Researcher: The target is the cell division protein ZapA from Gammaproteobacteria: MSVSQPVLAVTVFGRDYQFKVPQGQQTQLQQLADSLNEKLSVLHSQSPLSSRDQLLVLTTLNTLLELSQLQQQSAQAQHSISNLLQQISGQLKPA

The starting antibody Fv, numbered sequentially along each chain, is: VH: QVQLQESGPGLVKPSQTLSLTCSFSGFIWNDPLVILGWIRQPSGKGLEWLAYILTDGQTLYNPSLKSRLTISKDTSKNQVSLKITSVTAADTAVYFCARGEESKIGYWGQGTLVTVSS VL: DIQMTQSTSSLSASVGDRVTITCRASQRISKNLAWYQQKPGKAVKLLIYYADTLDSGVPSRFSGSGSGTDYTLTISSLQQEDFATYFCQQSFSIPLTFGQGTKLEIK

Modelled complex:
């Protein structure tokens, strides 16, 4: 018996969007939509005559910047861990 | 047809609080992109933006006047209100209710004159 | 704050003339500029938004142009009803600010 993939409707800044969402992921998508609406609301309050497209582009760019910064922080943390592991390995004697 | 109608006291004494009400009709205010607010014009002078209020209740104020301004809404009455505390003669102006969205302030009321005088 | 400057406060012209009104922003505003018409005793009327988009119902003799800091409103052939005061307004950032206005008078 085949089961169709459920559709979730979310509202983003006054417009409804429908997505086919795997079971078990509907709550996460709704939480992401809620977060997006909060970000859009904050940006709209700072620029109250901005268009929907401008707010979406600005939100996307801000998110991409944050992602880039997190990726840089992760890369630096991995590098620091590698250096520590090399120091520890150099102190261990071969059997 | 979108309509905005200002109502105000006409005359206010110095140091008192000026209260203005805008009644709107011809639309249901549920689009988050639509903002309502107040702009004023002293006699023979330019336009000065005062405040906006958003559908979610967030408020925006002109920083030069922020400590004296309060904007509020009553969506059940289709009204937006402005209070200006501690008024002086510099607050004498025509006060406009306005509706804005998406790079434009497309709808303005006719304006109401408020005079601050002893 | 973004200061909007209309260098001409008063302009005299005759019916049928081509008129250009200018507006300068103190910083780049990325075409987030609107033009308004005001006549005594009347509500303010939007003419142009986003620098060059004509609002619905506005006669085609009105046009806008500009980018960066420098913007213009052009009336290609003045009509009797066009004698009024014209304001520019930036919507790039708060506080929203207006130019001082240009009064267009009969010559």

Modeller: All structures and binding outcomes here are computed predictions, not measurements.

Researcher: In heavy-chain CDR-H2, Gln58 hydrogen-bonds to target Ser41 and Ser45, and Leu60 rests on target Ser45 and Pro48. Determine whether binding rises after Gln58Arg/Leu60Thr.

Modeller: Yes, predicted binding rises, making this the running best. Arg58 forms a salt bridge with target Glu38, while Thr60 and heavy-chain Glu102 hydrogen-bond to the backbones of target Ser45 and Arg52, respectively. These polar pairings probably help, though neither mutation can be credited alone.

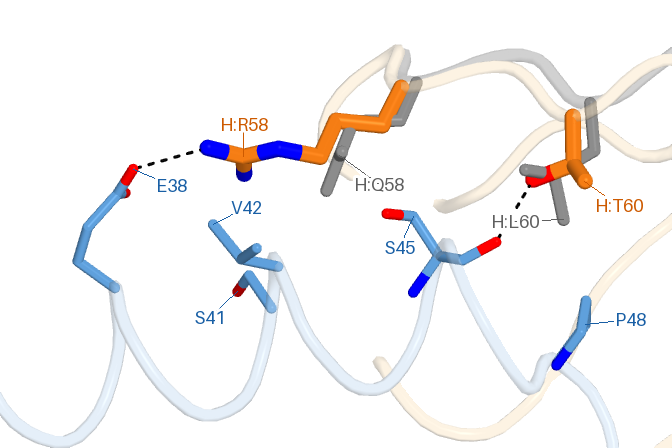
Heavy-chain Gln58Arg/Leu60Thr near target Glu38, Ser45 and Pro48, with old side chains gray, new ones orange and target residues blue. Here and below, any dashes link polar atoms that lie close in one sampled model; the text counts only contacts that most of the models share.

Researcher: Heavy-chain Ile105 in CDR-H3 contacts target Leu49, and light-chain Phe92 in CDR-L3 grazes target Ser47. What happens to binding in the Ile105Val/Phe92Met mutant?

Modeller: It is predicted to stay put, so the running best stands. Valine only brushes Leu49 and methionine has no lasting contact, suggesting some tolerance here.

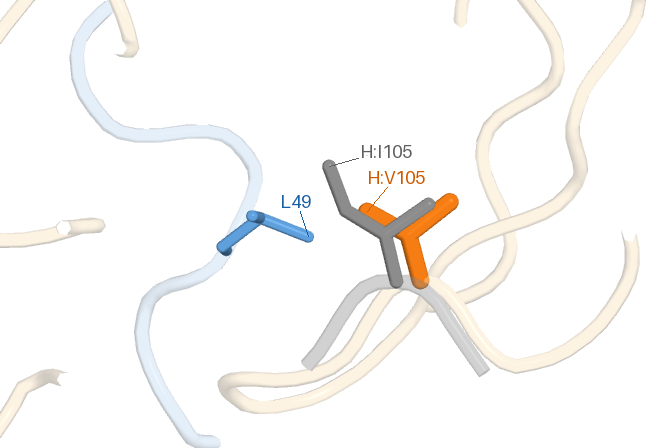
Heavy-chain Ile105Val beside target Leu49.

Researcher: Heavy-chain Leu33 in CDR-H1 lies against target Phe13 and Arg52. Pick the word for Leu33Asp binding: stronger or weaker?

Modeller: Far weaker in the prediction, with no reliable bound arrangement. Despite the nearby arginine, this spot probably needs hydrophobic packing that aspartate cannot supply.

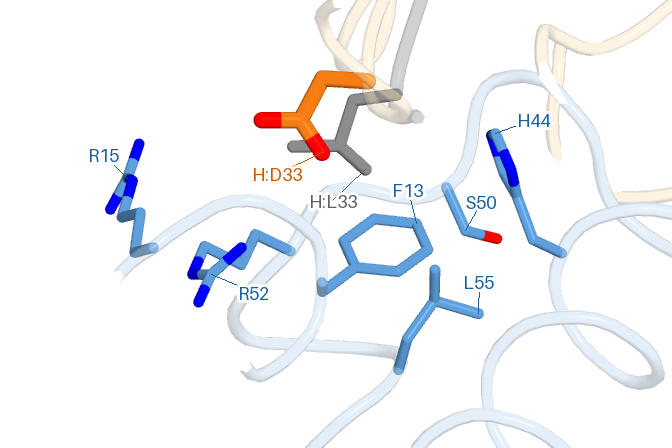
Heavy-chain Leu33Asp near target Phe13 and Arg52.

Researcher: Heavy-chain Arg58 pairs with target Glu38, and light-chain Ile94 in CDR-L3 touches target Pro48. Can you tell me whether Arg58Lys/Ile94Val improves or worsens binding?

Modeller: Neither; it looks neutral in the model and is not kept. Heavy-chain Glu102 loses its hydrogen bond, but lysine preserves the salt bridge and valine still reaches Pro48, which may suffice.

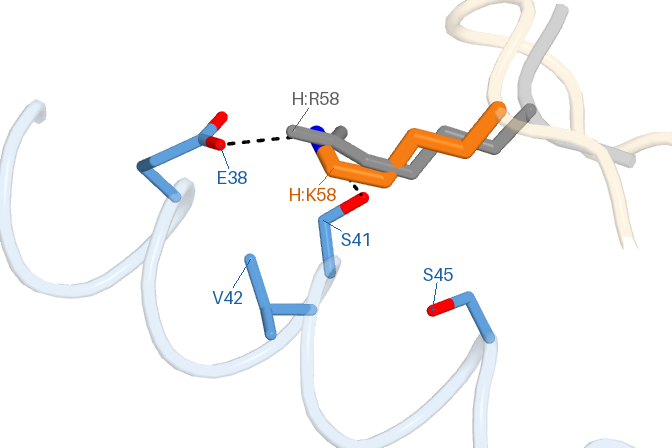
Heavy-chain Arg58Lys near target Glu38 and Ser41.

Researcher: Heavy-chain Ile35 in CDR-H1 meets target Pro48 and Leu49, and light-chain Gln89 in CDR-L3 skims that leucine. Determine whether binding rises after Ile35Trp/Gln89Tyr.

Modeller: No, predicted binding falls, and the antibody's placement becomes uncertain. The large rings may crowd the target loop.

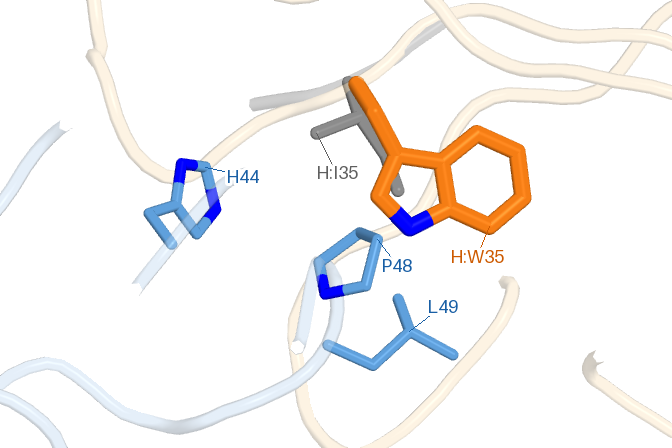
Heavy-chain Ile35Trp laid onto the earlier design's pose, near target Pro48 and Leu49.

Researcher: What happens to binding with heavy-chain Ile35Phe alone, at that same contact?

Modeller: It is expected to go down, again without a dependable pose. This isolates position 35 and suggests there is too little room for an aromatic ring.

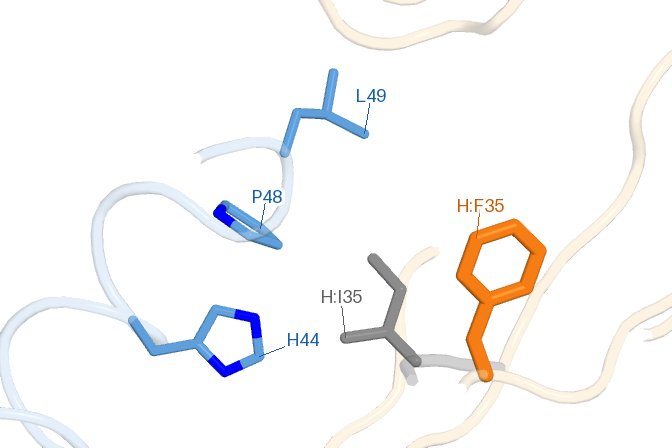
Heavy-chain Ile35Phe near target Pro48 and Leu49.

Researcher: Heavy-chain Tyr52 in CDR-H2 leans on target Pro48. Is binding stronger or weaker with Tyr52Lys?

Modeller: Much weaker, by prediction, and no convincing pose emerges. Aromatic rings pack well against proline, and a flexible, charged lysine is probably a poor substitute.

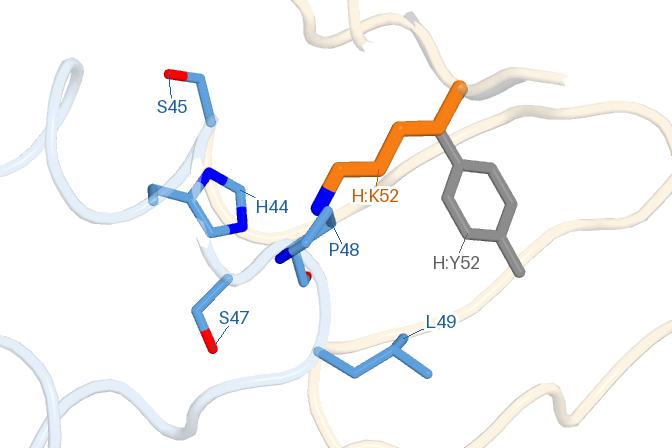
Heavy-chain Tyr52Lys laid onto the earlier design's pose, near target Ser45 and Pro48.

Researcher: Light-chain Leu96 in CDR-L3 contacts target Leu49. Does Leu96Ile improve or worsen binding?

Modeller: Neither; it is modelled as neutral, leaving the running best unchanged. Isoleucine keeps the contact, so either hydrophobic shape seems to fit.

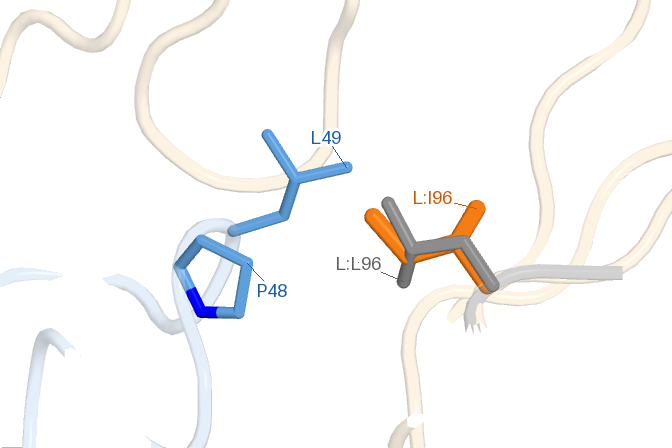
Light-chain Leu96Ile near target Pro48 and Leu49.

Researcher: Heavy-chain Ser103 in CDR-H3 shares a backbone-to-backbone hydrogen bond with target Leu49. Determine whether binding rises after Ser103His.

Modeller: Yes, computed binding rises, and His103 joins the running best. It keeps that bond and adds packing against target Ser51, while heavy-chain Arg58 gains a hydrogen bond to target Ser41. The ring plausibly covers surface that serine cannot reach.

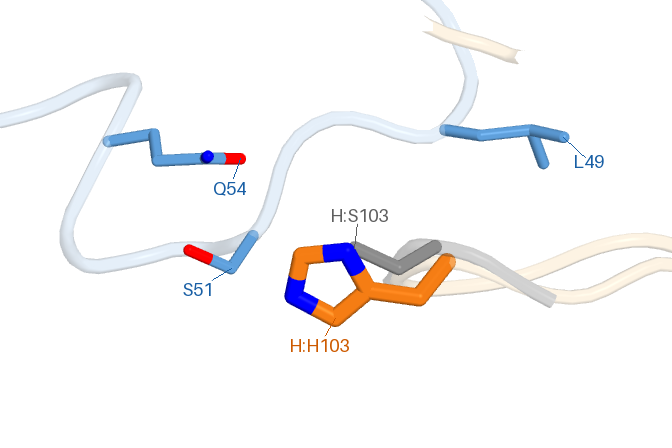
Heavy-chain Ser103His near target Leu49, Ser51 and Gln54.

Researcher: Heavy-chain Pro32 in CDR-H1 sits against target Phe13 and Gly14, its backbone hydrogen-bonded to target His44. What happens to binding with Pro32Ile?

Modeller: It is predicted to go down. Isoleucine retains only Phe13. Heavy-chain Leu33 also loses target Arg52, and heavy-chain Asp56 and Arg58 lose their hydrogen bonds to target Ser41. Proline's rigidity may keep the surrounding contacts aligned.

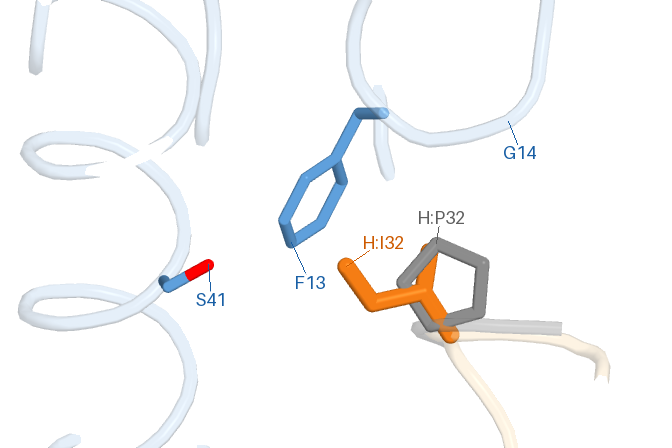
Heavy-chain Pro32Ile near target Phe13, Gly14 and Ser41.

Researcher: Heavy-chain Thr60 bonds to the backbone of target Ser45, and heavy-chain Ile105 touches target Leu49. Pick the word for Thr60Ala/Ile105Arg: stronger or weaker?

Modeller: Far weaker in the model, with no trustworthy pose. Alanine removes a hydrogen-bonding hydroxyl and arginine brings charge to a hydrophobic contact; either could be responsible.

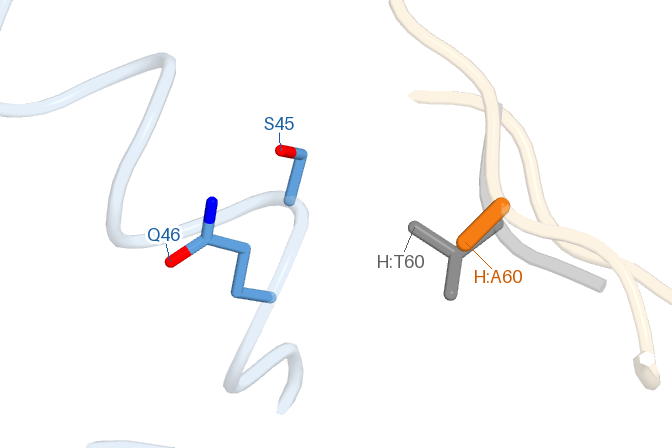
Heavy-chain Thr60Ala near target Ser45 and Gln46.

Researcher: Heavy-chain Ile35 contacts target Pro48 and Leu49, while heavy-chain Glu101 in CDR-H3 just reaches the latter. Can you tell me whether Ile35Val/Glu101Tyr improves or worsens binding?

Modeller: It improves predicted binding, and both mutations enter the running best. Valine keeps only Pro48, tyrosine merely grazes Leu49, and heavy-chain Thr60 gains packing against target Ser45. These contacts do not clearly explain the gain or show which mutation matters.

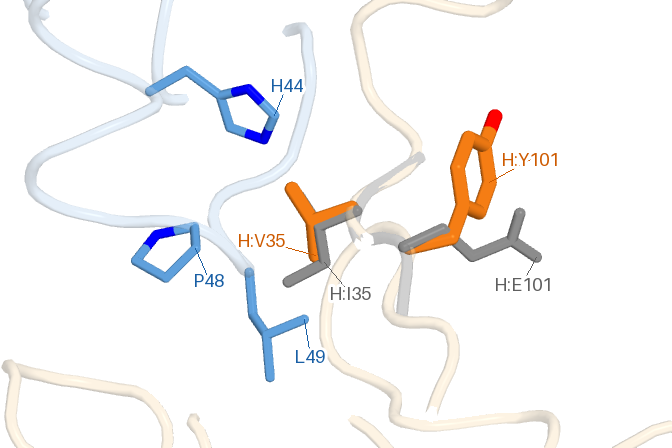
Heavy-chain Ile35Val/Glu101Tyr near target His44, Pro48 and Leu49.

Researcher: Heavy-chain Pro32 engages target Phe13, Gly14 and His44, and heavy-chain Thr60 holds target Ser45. Determine whether binding rises after Pro32Ala/Thr60Ile.

Modeller: No, modelled binding falls sharply. Alanine touches only Phe13, and isoleucine lies against target Ser45 and Pro48. Both positions lose a hydrogen bond, which probably contributes, though their effects cannot be separated.

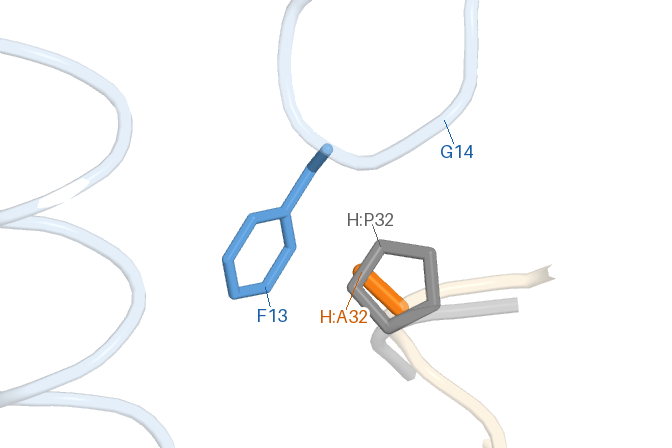
Heavy-chain Pro32Ala near target Phe13 and Gly14.

Researcher: Heavy-chain Leu54 in CDR-H2 covers target His44 and Ser45, while heavy-chain Arg58 engages target Glu38, Ser41, Val42 and Ser45. What happens to binding with Leu54Tyr/Arg58Tyr?

Modeller: It is expected to drop steeply. Tyr54 adds hydrogen bonds to the His44 and Ser45 backbones, and light-chain Asn32 gains one to target Gln54. However, Tyr58 keeps only Ser45, and heavy-chain Thr60 loses its packing. Losing the salt bridge may outweigh the new bonds.

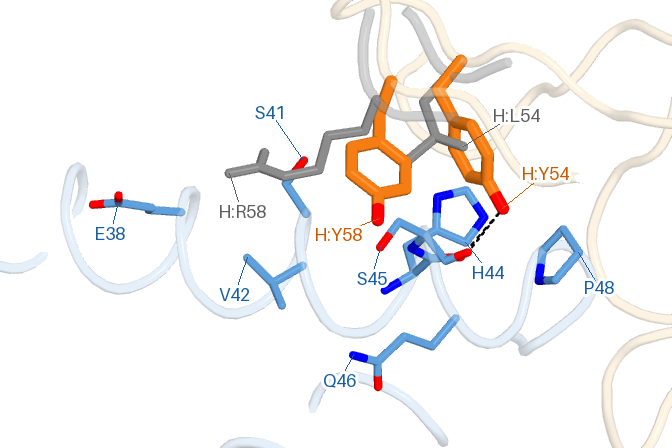
Heavy-chain Leu54Tyr/Arg58Tyr near target Glu38, His44 and Ser45.

Researcher: Heavy-chain Glu102 in CDR-H3 touches target Ser51 and bonds to the backbone of target Arg52; light-chain Ile94 meets target Pro48. Is Glu102Lys/Ile94Leu stronger or weaker?

Modeller: Much weaker, as predicted by the model. Leucine keeps Pro48 and adds target Gln46. Lysine keeps Ser51 but loses the hydrogen bond and approaches target Arg15, so charge repulsion is a plausible cause, though it is not isolated.

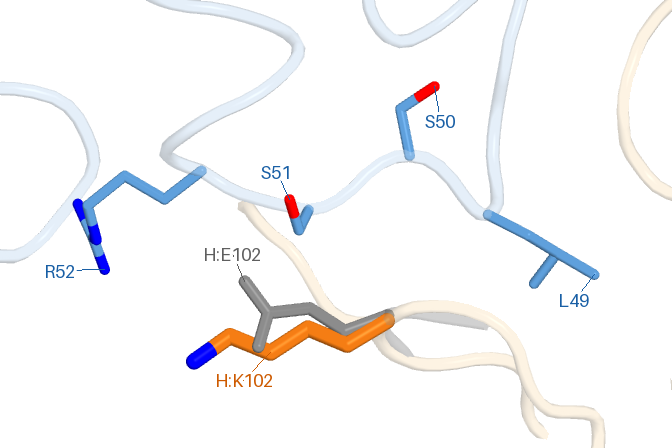
Heavy-chain Glu102Lys near target Ser51 and Arg52.

Researcher: Heavy-chain Tyr52 rests on target Pro48, and light-chain Ser91 in CDR-L3 on target Leu49. Does Tyr52Asp/Ser91Asp improve or worsen binding?

Modeller: It worsens predicted binding. Both contacts persist, while heavy-chain His103 trades packing against target Ser51 for a hydrogen bond to target Gln54. Burying carboxylates against nonpolar residues is probably costly.

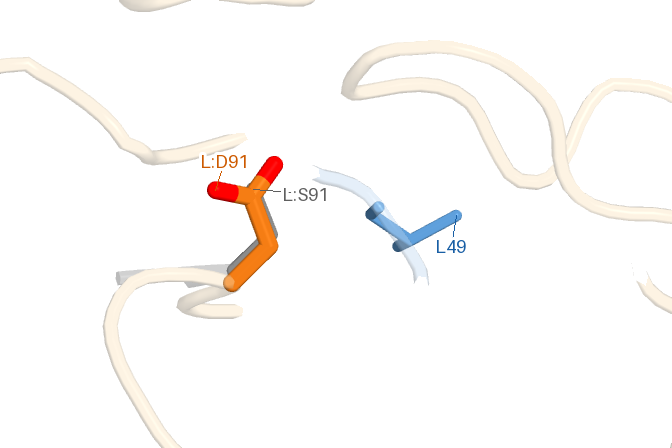
Light-chain Ser91Asp beside target Leu49.

Researcher: Heavy-chain Thr59 in CDR-H2 brushes target Ser45. Determine whether binding rises after Thr59His.

Modeller: No, computed binding stays flat, and the running best stands. Histidine makes no persistent contact, suggesting a peripheral position.

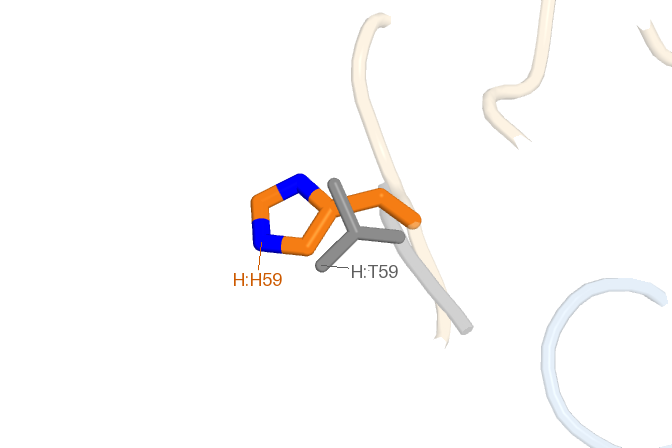
Heavy-chain Thr59His, with no target residue close enough to draw.

Researcher: Which design is best overall?

Modeller: The one carrying heavy-chain Ile35Val/Gln58Arg/Leu60Thr/Glu101Tyr/Ser103His. It is predicted to bind far better than the start, with moderate confidence in its interface: VH: QVQLQESGPGLVKPSQTLSLTCSFSGFIWNDPLVVLGWIRQPSGKGLEWLAYILTDGRTTYNPSLKSRLTISKDTSKNQVSLKITSVTAADTAVYFCARGYEHKIGYWGQGTLVTVSS VL: DIQMTQSTSSLSASVGDRVTITCRASQRISKNLAWYQQKPGKAVKLLIYYADTLDSGVPSRFSGSGSGTDYTLTISSLQQEDFATYFCQQSFSIPLTFGQGTKLEIK

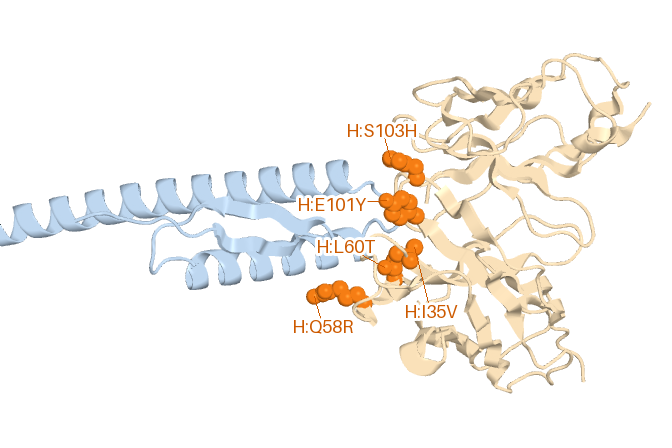
The final complex, with the target pale blue, the antibody pale orange and side chains that differ from the start as orange spheres.

Researcher: What does this target want from a binder?

Modeller: The predictions favor an uncharged, largely hydrophobic cradle for target loop residues Pro48 and Leu49. It uses compact Val35, aromatic Tyr52 and aliphatic Ile105 on the heavy chain, with light-chain Ser91, Ile94 and Leu96. Against target Phe13, they favor rigid heavy-chain Pro32 and hydrophobic Leu33.

Along the target helix, they favor a positive residue at heavy-chain 58 facing target Glu38, supported by packing from heavy-chain Leu54 and hydrogen bonds from Asp56 and Thr60. Near target Ser51, they favor heavy-chain Glu102 as a hydrogen-bond acceptor and His103 for its reach.

They argue against aromatic bulk at heavy-chain 35, replacing heavy-chain Pro32, charges at the hydrophobic contacts and, less certainly, a positive charge at heavy-chain 102.